# A nanobody against a bacterial DUF2384 domain-containing protein

The nanobody covers a surface of strands, loops and a short helical stretch on its target, a bacterial DUF2384 domain-containing protein. The strands mix valines with charged side chains, and the helical stretch presents aspartates and an alanine.

Target sequence: MAWRVVEHQDQVWKVSVAAERCANMTLWQLVLAFRSAGPESTAFWKPYPLQSSSKSSLFAEAERISDDRIAELLAEHVD

Starting nanobody (VHH) sequence: QVQLVETGGGLVQAGGSLRLSCAASGSTSGIRVMGWFRQAPGKEREFVATISWRRGRPYYADSVKGRFTISRDNGKNMVYLQMHSLKPEDTAIYYCAAFVRRGEGSTRTDEYWGQGTQVTVSS

This is the structural model for those sequences.
Amino acid sequence: MAWRVVEHQDQVWKVSVAAERCANMTLWQLVLAFRSAGPESTAFWKPYPLQSSSKSSLFAEAERISDDRIAELLAEHVD
Amino acid sequence: QVQLVETGGGLVQAGGSLRLSCAASGSTSGIRVMGWFRQAPGKEREFVATISWRRGRPYYADSVKGRFTISRDNGKNMVYLQMHSLKPEDTAIYYCAAFVRRGEGSTRTDEYWGQGTQVTVSS
């Protein structure tokens, strides 16, 4: 279901990966989707500076993103 | 590994009450959050309530605020959902969930789910 699940300030967030094609390029851009499991409708999307010529390579490289980096991106948005 | 077992589901008339229980067993020391989610036929599983394990801080879906109360008993590794003023719209399979940290200091959790318990509210 979720790519990763992260706890932040007593709330659970589900994080998913997606790919967005740049209109003028042949590359795929990684996008992270954050969705709170709590009552707030605080789903948001955040582009991540990772690109690849294929979706499969993009998602394989995304596995190397640290859990700390994911938590930092979440905290920047919600804090 | 964490195992979750729900009890307390059943058939109840609209306006009635039920209390769901969820027992956690196995490697429970890393539990950070527990809660309840529900799935009605033909719908996606939706959030109902969560409670943080250490602080006991609850969160509720808007549709259940004022009617449902989540609580926990750390000593017994139990989480409860007290449901009042039940409506036919509350009819669903209710799933217990636990979110367990991967290691000391880790922000990442693994999610564990129970088998679900049916709640049916008739008019």
């Amino acid at each position: 279901m979720a790519w990763r699940v992260v706890e932040h300030q007593d709330q659970v967030w589900k994080v998913s990966v997606a790919a967005e094609r740049c209109a003028n390029m042949t590359l795929w851009q990684l996008v992270l989707a954050f969705r709170s499991a709590g009552p707030e409708s605080t789903a948001f999307w955040k582009p991540y500076p990772l690109q690849s010529s294929s979706k499969s390579s993009l998602f394989a490289e995304a596995e190397r993103i640290s859990d700390d980096r994911i938590a930092e991106l979440l905290a920047e948005h919600v804090d | 590994q964490v195992q979750l077992v729900e009890t307390g589901g059943g058939l109840v008339q609209a306006g009635g009450s039920l209390r769901l229980s969820c027992a956690a067993s196995g490697s429970t020391s890393g539990i950070r959050v527990m809660g309840w989610f529900r799935q009605a036929p033909g719908k996606e599983r939706e959030f109902v309530a969560t409670i943080s394990w250490r602080r006991g801080r609850p969160y509720y879906a808007d549709s259940v605020k004022g009617r449902f109360t989540i609580s926990r008993d750390n000593g017994k590794n139990m989480v409860y959902l007290q449901m009042h003023s039940l409506k036919p719209e509350d009819t669903a399979i209710y799933y217990c969930a636990a979110f367990v940290r991967r290691g000391e200091g880790s922000t990442r959790t693994d999610e564990y789910w129970g088998q679900g318990t049916q709640v049916t509210v008739s008019s």

Residues are numbered sequentially along each chain, without an antibody numbering scheme. All structures and outcomes here are computed, and none has been checked by experiment. Each variant carries one binder mutation and is compared with its parent, the best design up to that point.

## p.Arg108Tyr

Binder Arg108, in CDR3, forms a salt bridge with target Asp67 and lies against target Arg4, a like charge. In the computational model, does tyrosine here tighten or loosen the complex?

Prediction: It loosens the complex, and the parent stays. The variant cannot be placed reliably, so its contacts are unknown. The lost salt bridge or the ring's bulk may outweigh any relief from charge repulsion.

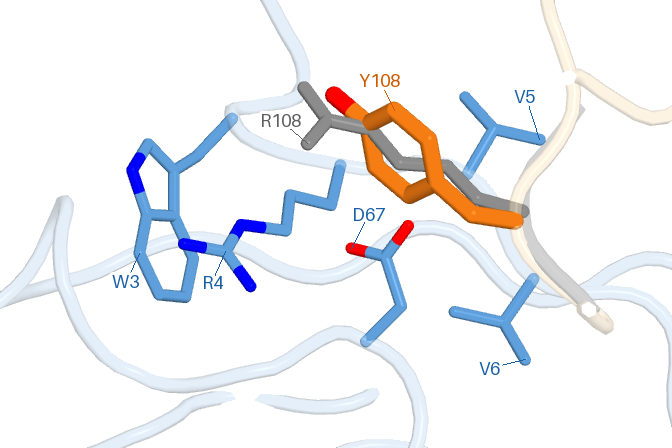
Binder p.Arg108Tyr, with the old side chain gray, the new one orange, and target Trp3, Arg4, Val5, Val6 and Asp67 blue. Only one of the repeated predictions is pictured each time, with dashes for its possible hydrogen bonds; a bond that most other predictions lack is treated as absent in the text.

## p.Arg32Tyr

Binder Arg32, in CDR1, rests on target Glu7 and pairs with its charge. Does a mutation to tyrosine damage the interface?

Prediction: Yes, binding likely suffers, and Arg32 is retained. No dependable arrangement of the complex emerges. A rigid ring may be hard to fit beside Glu7, but there are no contacts to confirm this.

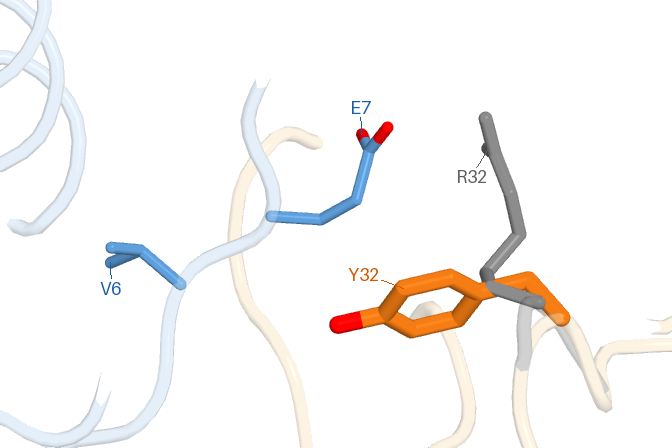
Binder p.Arg32Tyr with target Val6 and Glu7.

## p.Thr109Tyr

Binder Thr109, in CDR3, makes a backbone-to-backbone hydrogen bond with Val5 on a target strand. What would you expect tyrosine to do to the strength of binding, if anything?

Prediction: Probably weaken it, so the parent stands. The variant's position on the target is uncertain. Tyrosine offers the same backbone groups, which suggests that the trouble lies in fitting its large ring against the strand.

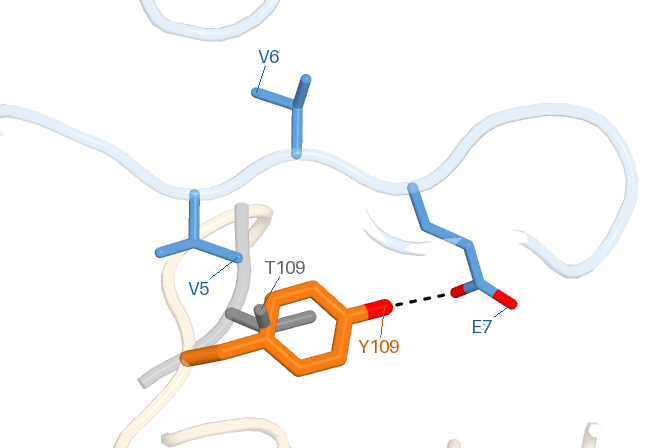
Binder p.Thr109Tyr with target Val5, Val6 and Glu7.

## p.Thr109Leu

The same binder threonine, small, polar and bonded through its backbone to target Val5, becomes leucine. Is this variant expected to be affinity-enhancing, affinity-reducing or neutral?

Prediction: Strongly affinity-enhancing, and it becomes the parent. Leu109 keeps the backbone bond and settles against target Val5, Val6 and Glu7, while binder Arg57 eases away from target Asp10. The aliphatic side chain probably buries a nonpolar patch that threonine leaves uncovered.

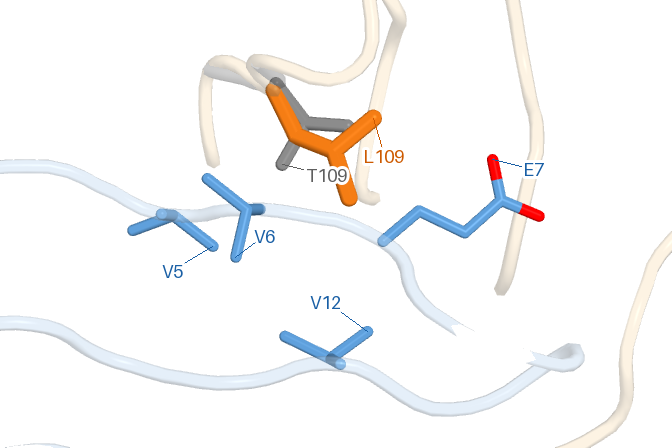
Binder p.Thr109Leu with target Val5, Val6, Glu7 and Val12.

## p.Pro58Thr

Binder Pro58, in CDR2, has no lasting contact with the target. Does threonine tighten or loosen the modelled complex?

Prediction: Neither, and the parent stays. Thr58 also makes no consistent contact, although neighbouring Arg57 returns to target Asp10. Proline's rigidity seems to matter little here.

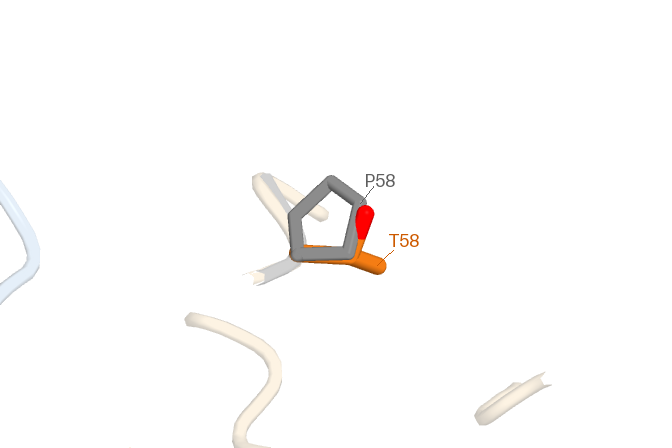
Binder p.Pro58Thr, with no target residue near enough to draw.

## p.Arg57Lys

Binder Arg57, in CDR2, only grazes Gln9 and Asp10 on a target loop. Does lysine harm the interface?

Prediction: No, binding likely holds, but without a gain the mutation is dropped. Lys57 just brushes target Asp10. Exchanging one loosely engaged positive side chain for another probably changes little.

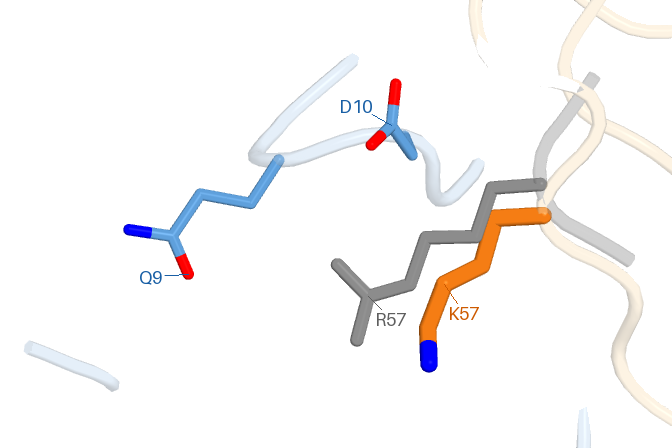
Binder p.Arg57Lys with target Gln9 and Asp10.

## p.Arg108Trp

Binder Arg108 still lies against target Arg4 and Asp67, forming a salt bridge with the latter. What is tryptophan likely to do to binding strength?

Prediction: Probably weaken it greatly, so arginine stays. Trp108 touches the same residues but cannot form the salt bridge. Binder Ser106 gains a hydrogen bond to target Asp67, while binder Thr107 loses its backbone bond to target Glu7. Taken with the tyrosine variant, this suggests that aromatic packing cannot replace the charge pair and may shift CDR3 on the strand.

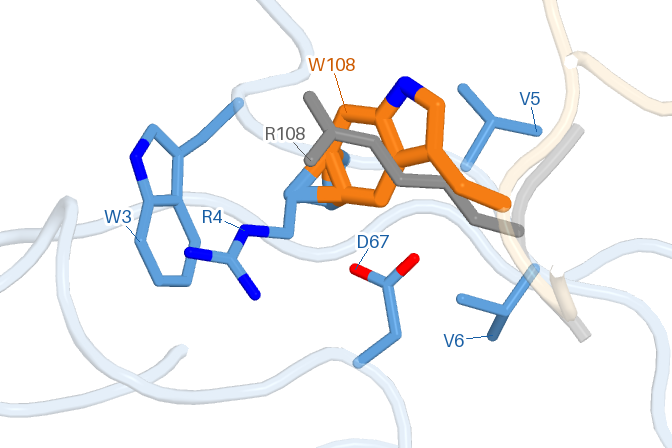
Binder p.Arg108Trp with target Trp3, Arg4, Val5, Val6 and Asp67.

## p.Tyr59Gln

Binder Tyr59, in CDR2, leans on target Asp10, Gln11 and Pro39. Would you class the glutamine variant's predicted effect as affinity-enhancing, affinity-reducing or neutral?

Prediction: Neutral, and the parent is kept. Gln59 stays against target Pro39 and hydrogen-bonds to target Gln11. The new bond may offset the lost ring packing, or the position may simply contribute little.

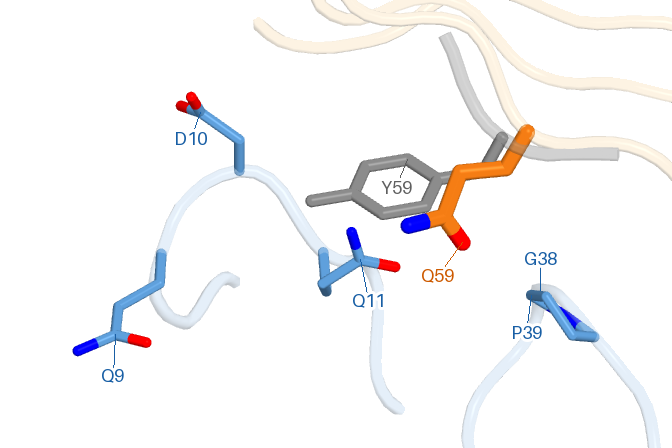
Binder p.Tyr59Gln with target Gln9, Asp10, Gln11, Gly38 and Pro39.

## p.Arg32Ser

Binder Arg32, the salt-bridge partner of target Glu7, becomes a short, uncharged serine. Is the computed complex tighter or looser?

Prediction: Neither; it is about unchanged, and the parent remains. Ser32 hardly reaches Glu7. Binder Arg57 comes to rest on target Asp10, and binder Asp62 approaches the like-charged target Glu40. The salt bridge appears dispensable, though these other shifts could mask its loss.

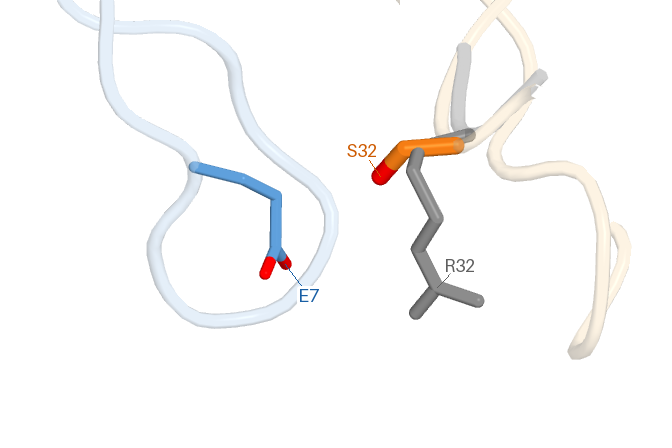
Binder p.Arg32Ser with target Glu7.

## p.Arg32Lys

Lysine preserves the positive charge with which binder Arg32 engages target Glu7. Does this mutation damage the interface?

Prediction: Yes, binding likely suffers, and the variant is set aside. Lys32 only skims Glu7. Binder Phe99 also leaves target Val5, and binder Thr107 loses its backbone bond to Glu7. Since serine gives up the salt bridge without penalty, these CDR3 changes are the more plausible cause.

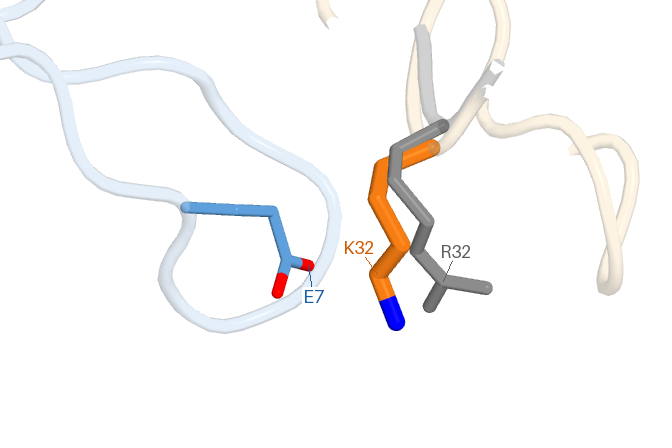
Binder p.Arg32Lys with target Glu7.

## p.Thr107Pro

Binder Thr107, in CDR3, shares a backbone hydrogen bond with target Glu7 and touches Ala71 on a target helix. What do you expect proline to do to binding strength?

Prediction: Probably strengthen it, and this variant, which also carries Leu109, is the new parent. Pro107 keeps the backbone bond, as its carbonyl can still be an acceptor, and lies against target Asp67, Asp68 and Ala71. Binder Phe99 loses contact with target Val5. Broader packing against the helix, perhaps with a stiffer loop, likely explains the gain.

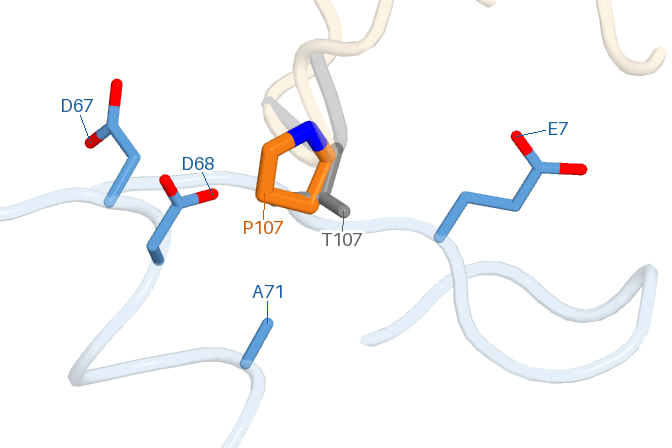
Binder p.Thr107Pro with target Glu7, Asp67, Asp68 and Ala71.

## p.Ser106His

Binder Ser106, in CDR3, makes only glancing contact with target Asp67. Should histidine be expected to enhance affinity, reduce it or leave it alone?

Prediction: It sharply reduces affinity, so serine stays. His106 presses against Asp67 and hydrogen-bonds to it, so the contacts do not explain the result. A larger residue may strain this part of the loop.

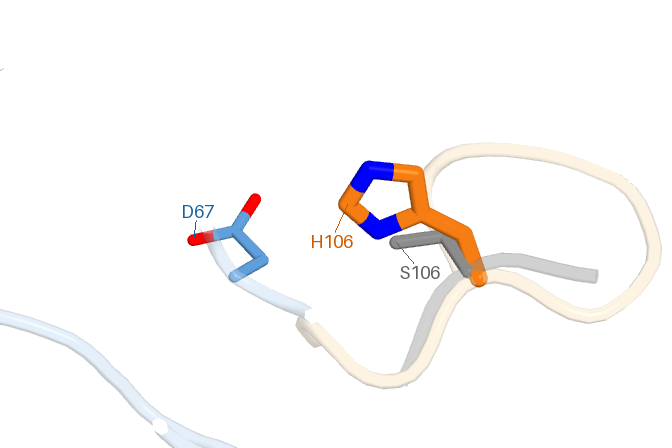
Binder p.Ser106His with target Asp67.

## p.Tyr59Gly

In this parent, binder Tyr59 rests on target Gln11 and Pro39. Does glycine, which removes the side chain, tighten or loosen the modelled complex?

Prediction: Neither, and tyrosine is kept. Gly59 scarcely meets Pro39, while binder Arg32 gains a salt bridge to target Asp10. That bridge may compensate, but the glutamine and glycine variants together suggest that the ring is not essential.

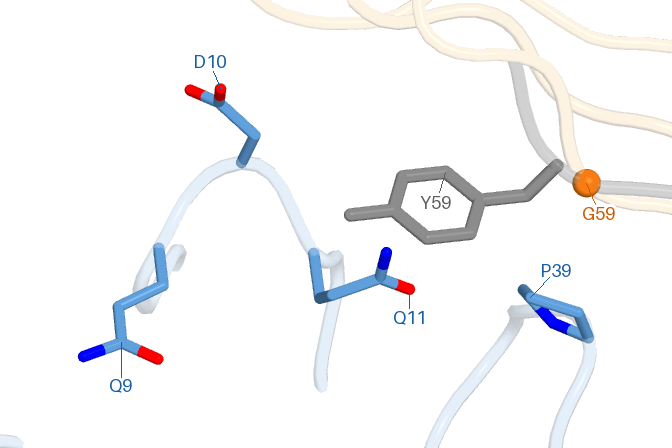
Binder p.Tyr59Gly with target Gln9, Asp10, Gln11 and Pro39.

## p.Arg32Gly

Binder Arg32 still contacts target Glu7 and pairs with its charge. Does cutting it back to glycine harm the interface?

Prediction: No, binding likely holds, and the parent is unchanged. Gly32 has little contact with Glu7, but binder Arg101 takes over the salt bridge. Target Asp10 gains a hydrogen bond from binder Ser52 and packing from binder Arg57. Other polar residues seem able to cover for Arg32.

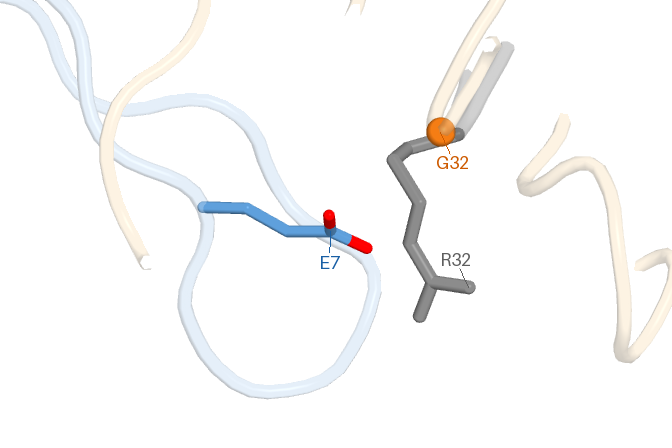
Binder p.Arg32Gly with target Glu7.

## p.Leu109Trp

Binder Leu109 bonds to the backbone of target Val5 and nestles among target Val5, Val6, Glu7 and Val12. What would you expect tryptophan to do to binding strength?

Prediction: Probably weaken it severely, so leucine stays. The model finds no trustworthy binding geometry. As with tyrosine, the likely reason is that a broad aromatic ring does not fit a space that suits leucine.

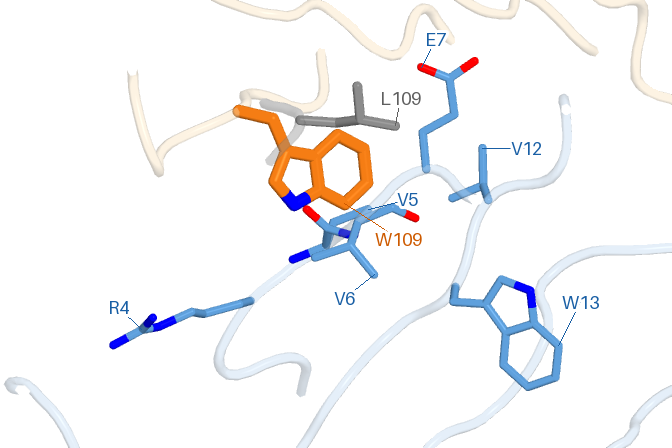
Binder p.Leu109Trp, overlaid on the parent's pose, with target Arg4, Val5, Val6, Glu7, Val12 and Trp13.

## p.Ser106Ile

Binder Ser106, lightly touching target Asp67, becomes a branched, nonpolar isoleucine. Is the variant predicted to be affinity-enhancing, affinity-reducing or neutral?

Prediction: Strongly affinity-reducing, and it is not carried forward. Ile106 also only grazes Asp67, so the contacts offer no explanation. Histidine and isoleucine differ chemically but are both larger than serine, which hints that the loop needs a small residue here.

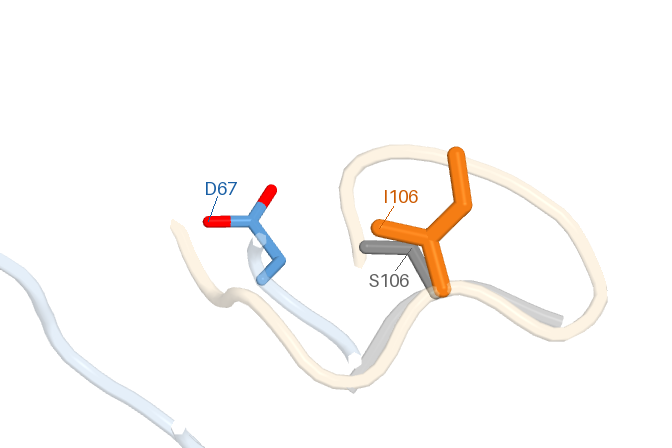
Binder p.Ser106Ile with target Asp67.

## The design with p.Thr107Pro and p.Thr109Leu

The best design overall carries these two CDR3 mutations. Its interface is modelled with confidence, and it is predicted to bind far better than the starting nanobody.

Final sequence: QVQLVETGGGLVQAGGSLRLSCAASGSTSGIRVMGWFRQAPGKEREFVATISWRRGRPYYADSVKGRFTISRDNGKNMVYLQMHSLKPEDTAIYYCAAFVRRGEGSPRLDEYWGQGTQVTVSS

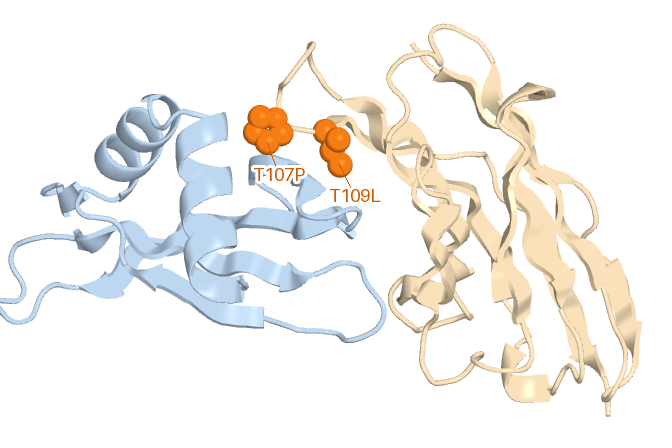
The whole final complex, with the target pale blue, the binder pale orange, and binder Pro107 and Leu109 as orange spheres.

## What this target wants from a binder

The predictions favor a CDR3 that hydrogen-bonds to the target backbone at Val5 and Glu7 while reaching the nearby helix. Among the residues tried, they prefer proline at binder position 107 against that helix, arginine at 108 to pair with target Asp67, and leucine at 109 to cover the target's valines. Serine is preferred at 106, possibly for its size.

Around this core, binder Val33 and Phe99 touch target Val12, framework Phe47 covers target Ala37, Gly38 and Pro39, and binder Ser52 and Arg55 engage target Asp10. No variant tests how much these residues matter. Binder positions 57, 58 and 59 accept the mutations tried without gain, as position 32 does with serine or glycine.

The predictions argue against tyrosine or tryptophan at binder positions 108 and 109, histidine or isoleucine at 106, and tyrosine or lysine at 32. They favor compact nonpolar packing that leaves the CDR3 backbone bonds and the salt bridge to target Asp67 in place.